# Editing an antibody against a MoaD/ThiS family protein

The target is a MoaD/ThiS family protein from Thermoprotei: MLSSTARRKSLIEILVLPDRVKHKINTDKIKVKELVERIKGDLESLAILVNGKLVEDPDSTIEKRDKVVVIRQATGGI

The starting antibody Fv, numbered sequentially along each chain: VH: EVQLQESGPSLVKPSQTLSLTCSVTGDSKEYVYWNWIRKFPGNKLEYMGYINYRGRIYYNPSLESRISITRDTSKNQYYLQLNSVTTEDTATYFCARADVIDGGRYWGQGTTLTVSS VL: QAVVTQESALTTSPGETVTLTCRSSTGAVTAGHFPNWVQEKPDHLFTGLIGGMLERVPGVPARFSGSLIGDKAALTITGAQTEDEAIYFCALSYDNNLVFGGGTKLTVL

Backbone model:
């Protein structure tokens, strides 16, 4: 998936669903609350999965190479 | 495996309060939305509201003055209360679970309520 | 105030592909309406088919798929089977409220 112009690994890659938008953040670590601010979200309306596990603590740290999936929750899904 | 079952009275009088319970067996997943939906005679569905794993509650604005959705996570039970019922509240009431992480969806069998004098 | 509109009835045959649609009175249906599709069989047997991210619910047969086609949400059954005879409802989200369509009765002959 890497091109010749992308000479380094993604430090933190975030996939946002359902729209499948990808963000790359060039940092060694970021807190969950800072991630939410960066994507202009609201923690209460998002489900954040780090390496397949739901993370609820806004002070939790996400590090480089973590796989982050953010799910915008559909209200009243049936 | 997962089963949802609604329970409560089948007949209430106008002006009374309807109270329904949704009981869950088969697993104890935490990250879920609990929805209440009703189906009127004539096959119309109305979404009533939810409570989720954070304790957040949403109510359909058309019911907001009369509805209460609560939960007891220690009993794996979810509750619907509808105040001041009229004959127009006659319907089959369903609870439905939506799983946040794996996307699972489950519906109860429904319980039929008649509001009549 | 939004009205969600579905075909009242459709007829298909085993093996055929059929598409059910879901229209919003407010304009084009988008991913932000989180369209859900559910199936009702006798007696009051509801099954969630397509979640609000157009994903097939785990355990639902692969012949069911959800999409956006033009200005509508769509449920496609590729290779309909006789057990697919049912009523299908869509629901669209408006400011946290789900609004159901009137349902489509699908007959498989």
């Amino acid at each position: 998936m890497l091109s010749s112009t992308a000479r380094r690994k993604s430090l933190i890659e975030i996939l946002v669903l359902p729209d499948r938008v990808k963000h790359k953040i060039n940092t060694d670590k970021i807190k969950v609350k800072e991630l939410v601010e960066r994507i202009k979200g609201d923690l209460e309306s998002l489900a954040i999965l780090v390496n397949g596990k739901l993370v609820e603590d806004p002070d939790s740290t996400i590090e480089k190479r973590d796989k982050v999936v953010v799910i915008r929750q559909a209200t009243g899904g049936i | 495996e997962v089963q949802l079952q609604e329970s409560g009275p089948s007949l209430v009088k106008p002006s009374q309060t309807l109270s329904l319970t949704c009981s869950v067996t088969g697993d104890s997943k935490e990250y879920v939305y609990w929805n209440w939906i009703r189906k009127f005679p004539g096959n119309k569905l109305e979404y009533m509201g939810y409570i989720n794993y954070r304790g957040r509650i949403y109510y359909n604005p058309s019911l907001e003055s009369r509805i209460s959705i609560t939960r007891d996570t220690s009993k794996n039970q979810y509750y619907l209360q509808l105040n001041s019922v009229t004959t127009e509240d006659t319907a089959t009431y369903f609870c439905a679970r939506a799983d946040v992480i794996d996307g699972g969806r489950y519906w109860g069998q429904g319980t039929t309520l008649t509001v009549s004098s | 105030q939004a009205v969600v509109t579905q075909e009242s009835a459709l007829t298909t045959s085993p093996g055929e592909t059929v598409t059910l649609t879901c229209r919003s009175s407010t304009g084009a249906v988008t991913a932000g309406h989180f369209p859900n599709w559910v199936q009702e069989k006798p007696d009051h047997l509801f099954t969630g088919l397509i979640g609000g991210m157009l994903e097939r619910v785990p355990g639902v047969p692969a012949r069911f798929s959800g999409s956006l086609i033009g200005d509508k949400a769509a449920l496609t059954i590729t290779g309909a089977q006789t057990e697919d005879e049912a009523i299908y409802f869509c629901a669209l989200s408006y400011d946290n409220n789900l609004v159901f369509g009137g349902g489509t009765k699908l007959t498989v002959l």

All structures and outcomes here are computed predictions, untested by experiment.

## CDR-H1 and CDR-L1

The first trial, VH Y31F, ranks about level with the start, which remains the template, the best design so far. Without its hydroxyl, the CDR-H1 ring rests on target L49 instead of L54, apparently an even trade of hydrophobic partners.

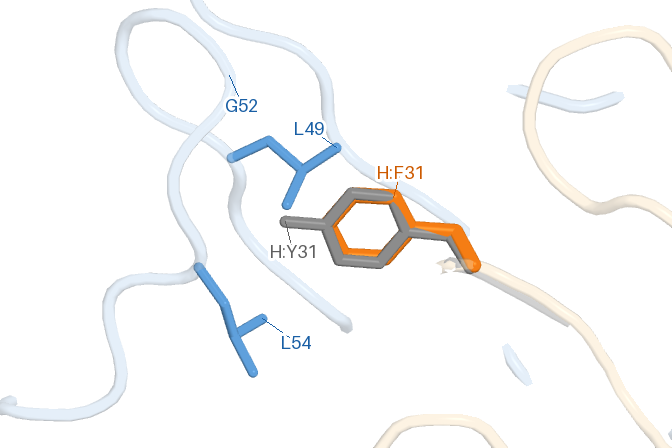
VH Y31F near target L49, G52 and L54, with the old binder overlaid on the new pose (old side chain gray, new orange, target blue). These views use one predicted model apiece and draw its polar contacts as dashes; only those that persist from model to model count as bonds in the text.

VH Y31L/VL A31L also makes little difference. The VH leucine only grazes target L49, while VH Y53 picks up target L54, perhaps compensating. VL position 31 has no steady contact before or after.

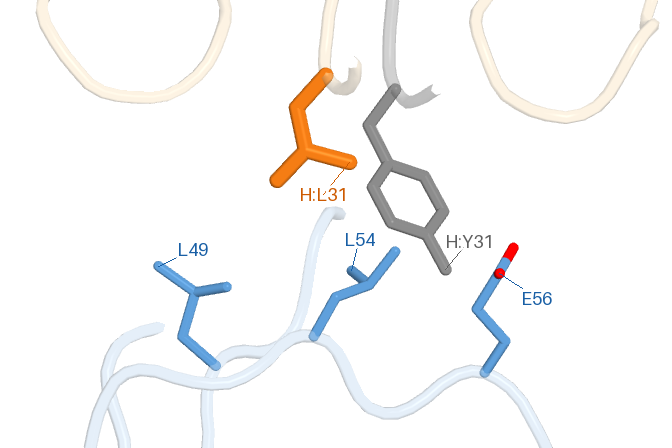
VH Y31L beside target L49, L54 and E56.

VL F34H ranks better and becomes the template. Either ring in this CDR-L1 position lies against target A74. Elsewhere, VH Y47 meets target T75 as VL N96 loosens from it, and VH R105 gains a hydrogen bond to the target's G77 backbone. The smaller, more polar ring may let the target's C-terminal tail settle better.

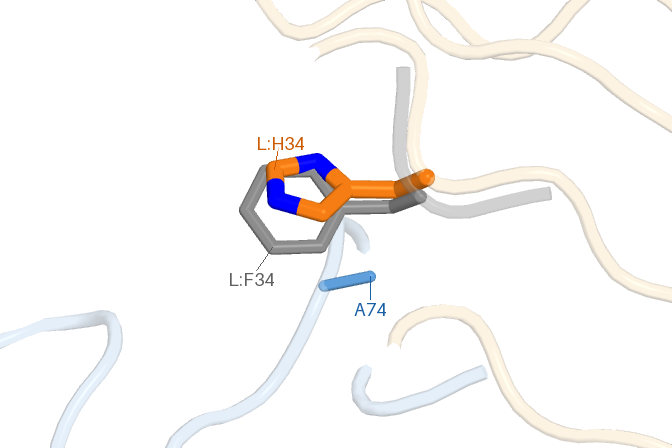
VL F34H at target A74, with the old binder overlaid on the new pose.

## Around the target's tail and helix

VH Y33S/VL N96P is expected to hurt. The tyrosine covers target Q73, G76 and G77, whereas the CDR-L3 asparagine just brushes target T75. The variant cannot be placed reliably, so lost aromatic packing and a stiffened loop are only possible explanations.

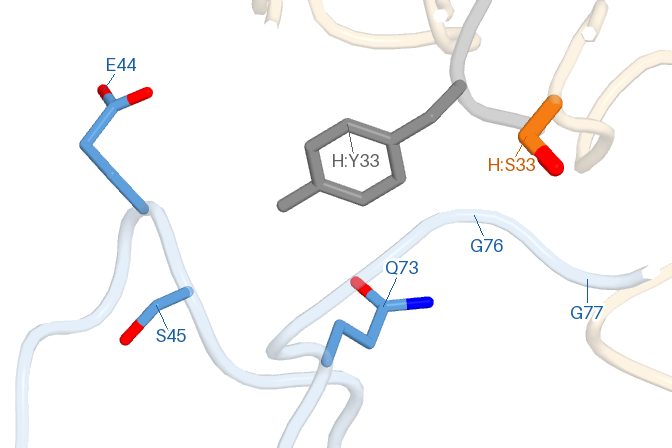
VH Y33S with target E44, S45, Q73, G76 and G77.

With VH R54N/VL M53D, the design ranks far worse. In the template, the CDR-H2 arginine hydrogen-bonds to the backbone of target L43 and L46, and the CDR-L2 methionine leans on target P18 and R72. Asparagine has less reach and aspartate is a poor hydrophobic partner, but no dependable pose shows which matters.

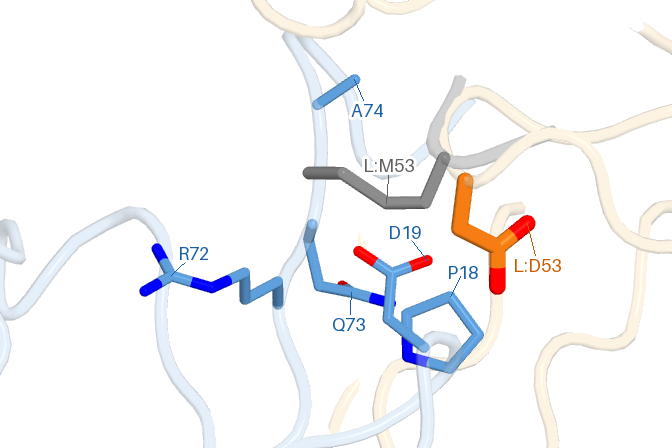
VL M53D near target P18, D19 and R72, with the variant overlaid on the template's pose.

VH Y31F/G104T leaves the ranking about unchanged and is not kept. The ring again moves from target L54 to L49, also giving up a hydrogen bond to target E56. VH position 104, in CDR-H3, finds no steady partner either way. The pose shifts, with gains and losses that seem to cancel.

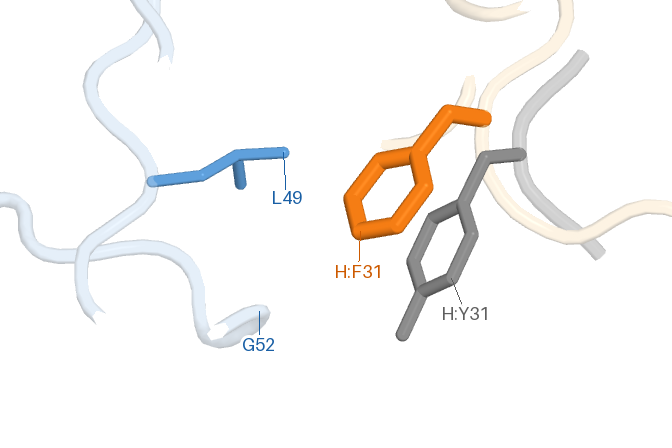
VH Y31F near target L49 and G52, with the old binder overlaid on the new pose.

VH R56S/VL Y94Q is expected to help, and both edits join the template. In CDR-H2, a salt bridge to E44 in the target's helix becomes a serine hydrogen bond. VL position 94 has no lasting contact in either form, yet VL A31 now meets target D19 and VL H34 hydrogen-bonds to the target's R72 backbone. The benefit may be indirect, and neither edit can claim it alone.

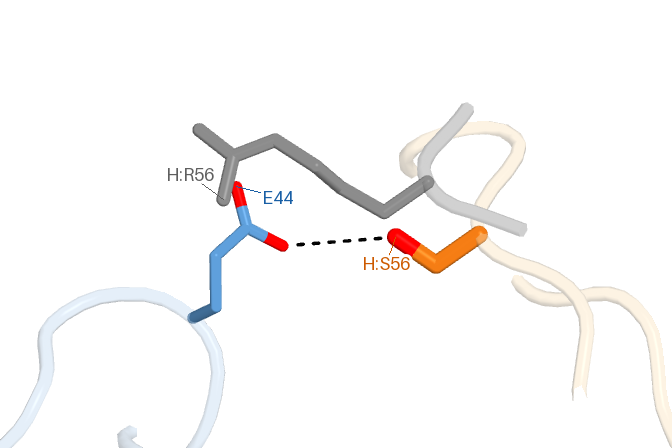
VH R56S beside target E44.

## CDR-L1 and CDR-L3

VL G32R/N96S ranks better and is carried forward. Where glycine hardly reaches target D19, arginine forms a salt bridge, and it also lies against target R72 despite their like charges. The serine's backbone hydrogen-bonds to target T75, replacing a glancing contact, and VL S93 adds a bond to that threonine's backbone. Together these polar links plausibly outweigh the repulsion.

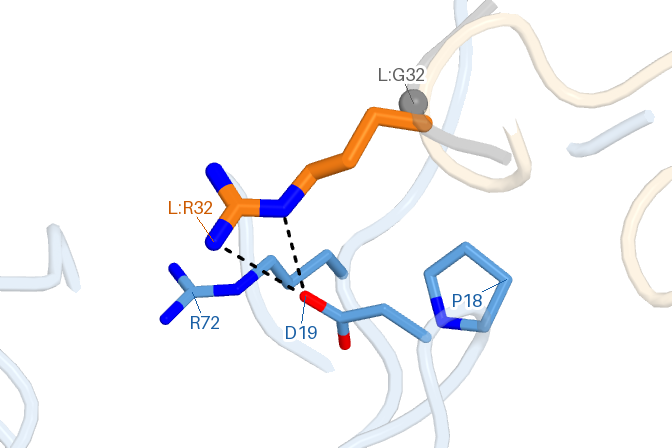
VL G32R with target P18, D19 and R72.

## CDR-H2 and the CDR3 loops

VH Y53F/G103Q ranks worse. Removing the CDR-H2 hydroxyl ends a hydrogen bond to target Q73 and leaves the ring on target L54. The glutamine, replacing a glycine with no steady contact, merely skims target I71. The lost bond is a plausible cause, though not an isolated one.

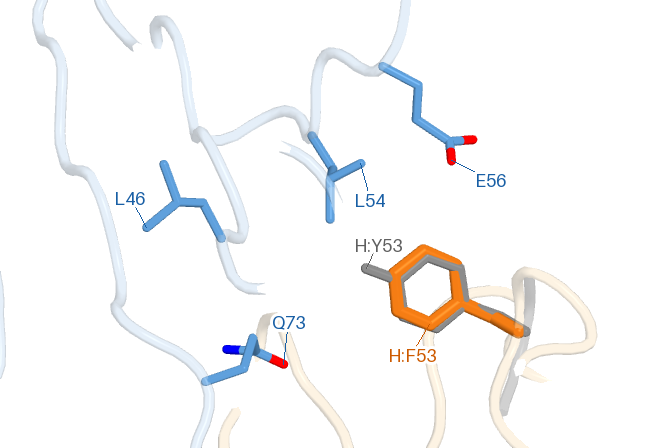
VH Y53F among target L46, L54, E56 and Q73.

VH Y53F/VL L98T is expected to hurt badly. The pose shifts, and the phenylalanine sits on target A47, with the bond to target Q73 gone. In CDR-L3, threonine keeps neither of leucine's contacts with target T75 and I78. VH Y33 also loses its bond to target Q73, suggesting a wider disturbance along the tail.

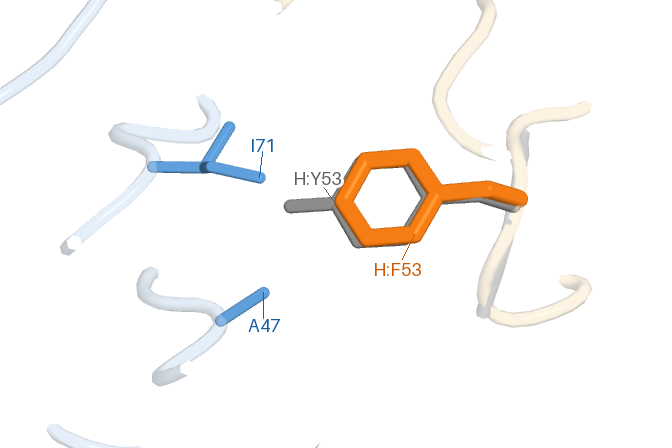
VH Y53F near target A47 and I71, with the old binder overlaid on the new pose.

The pairing VH G103Q/VL L98T ranks worse than the template. Glutamine, like glycine, finds no steady partner. Threonine exchanges packing against target T75 and I78 for a hydrogen bond to the target's G76 backbone, while VH N35 loses its own bond there.

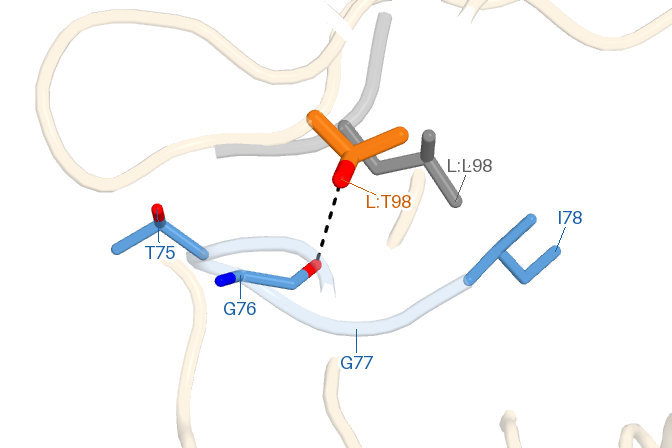
VL L98T with target T75, G76, G77 and I78.

On its own, VH Y53A ranks far worse. Alanine loses the bond to target Q73 and offers no replacement, and neighboring VH R54 lets go of target E44. The tyrosine may therefore support its loop as well as supply a hydrogen bond.

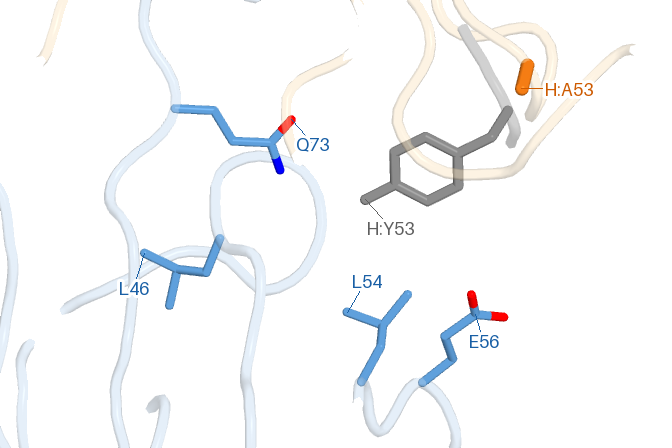
VH Y53A among target L46, L54, E56 and Q73.

VL L98T alone is expected to hurt. Threonine again bonds to the target's G76 backbone, while VH Y33 and N35 lose their hold on that glycine. A small polar side chain seems a poor substitute for leucine's hydrophobic surface against target T75 and I78.

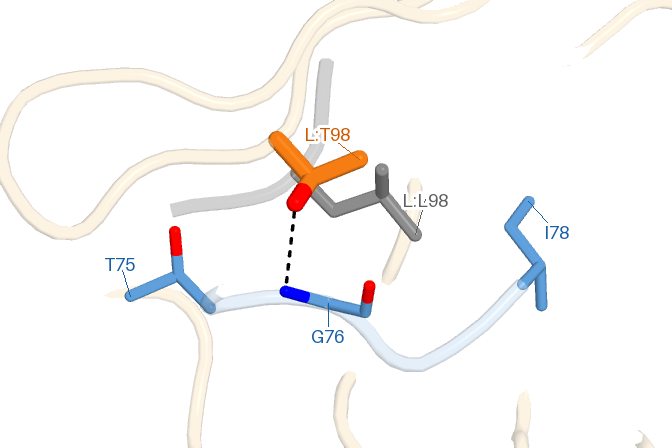
VL L98T beside target T75, G76 and I78.

## CDR-H3 and the CDR2 loops

VH Y53F/R105V ranks far worse. Valine still touches target I78 but cannot make arginine's side-chain bond to the target's G77 backbone. In a shifted pose, phenylalanine lies on target A47 and L54, and both it and VH Y33 are parted from target Q73. Losing polar anchors at both ends of the tail may explain the drop.

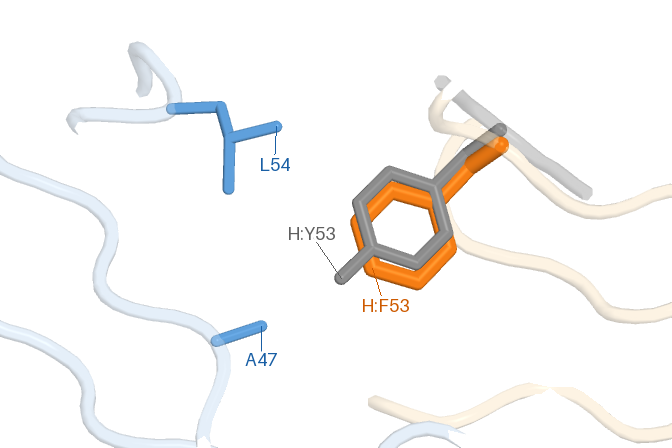
VH Y53F near target A47 and L54, with the old binder overlaid on the new pose.

VH I101N/VL G52D is expected to hurt greatly. The isoleucine lightly touches target L49, G52 and L54, and the VL glycine sits close to target P18 and I78. Polar or charged groups may be unwelcome beside these largely nonpolar patches, but the variant's pose is too uncertain to tell.

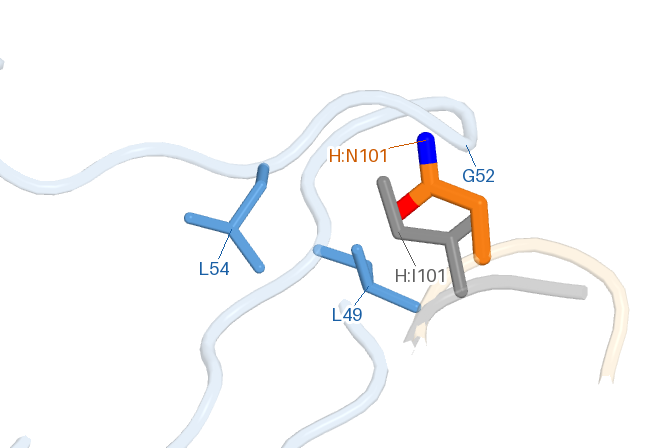
VH I101N near target L49, G52 and L54.

VH Y53R/R105A ranks worse. The new arginine swaps the bond to target Q73 for a salt bridge with target E56, while alanine keeps contact with target I78 but loses the bond to target G77. VH R54 gains a salt bridge to target E44 and drops its backbone bonds to target E44 and L46. The added charge pairs apparently fail to repay those losses.

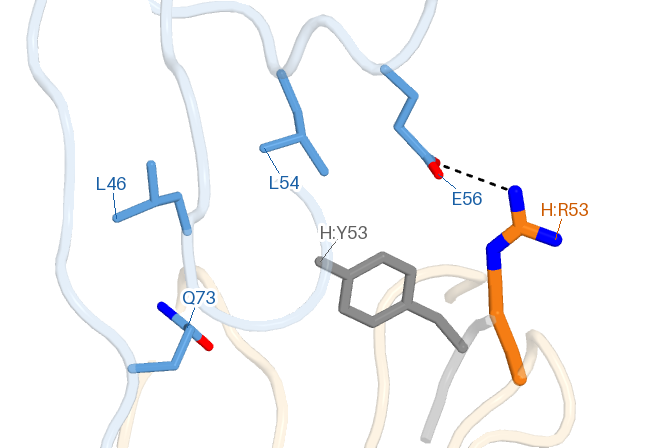
VH Y53R among target L46, L54, E56 and Q73.

## What the target wants

The best design carries VH R56S and VL G32R/F34H/Y94Q/N96S. It ranks far better than the start, with moderate confidence in its predicted interface.

Its sequence: VH: EVQLQESGPSLVKPSQTLSLTCSVTGDSKEYVYWNWIRKFPGNKLEYMGYINYRGSIYYNPSLESRISITRDTSKNQYYLQLNSVTTEDTATYFCARADVIDGGRYWGQGTTLTVSS VL: QAVVTQESALTTSPGETVTLTCRSSTGAVTARHHPNWVQEKPDHLFTGLIGGMLERVPGVPARFSGSLIGDKAALTITGAQTEDEAIYFCALSQDSNLVFGGGTKLTVL

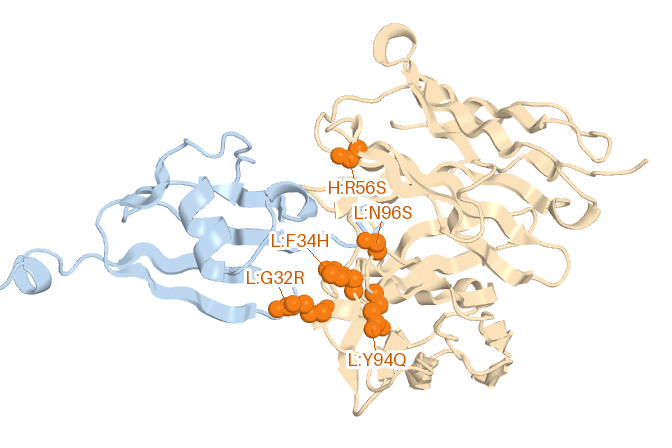
The final complex, target pale blue and binder pale orange, with side chains changed from the start as orange spheres.

The predictions favor a binder that cradles the target's tail, Q73 to I78. That means tyrosines at VH 33 and 53 to hydrogen-bond with target Q73, and a hydrophobic leucine at VL 98 against target T75 and I78. The tail's glycines offer only backbone, which the polar side chains of VH N35 and R105 engage.

Around this core, histidine is preferred to phenylalanine at VL 34. Arginine at VL 32, facing target D19, is favored together with serine at VL 96, as is serine at VH 56 together with glutamine at VL 94. VH 31 appears tolerant of other hydrophobic side chains.

The predictions argue against alanine at VH 53 and threonine at VL 98. On the evidence of paired edits only, they also discourage removing the VH Y53 hydroxyl, shortening VH Y33, R54 or R105, making VH I101 polar, and placing aspartate at VL 52 or 53. A new salt bridge or hydrogen bond is not expected to help if it costs the existing hold on the tail.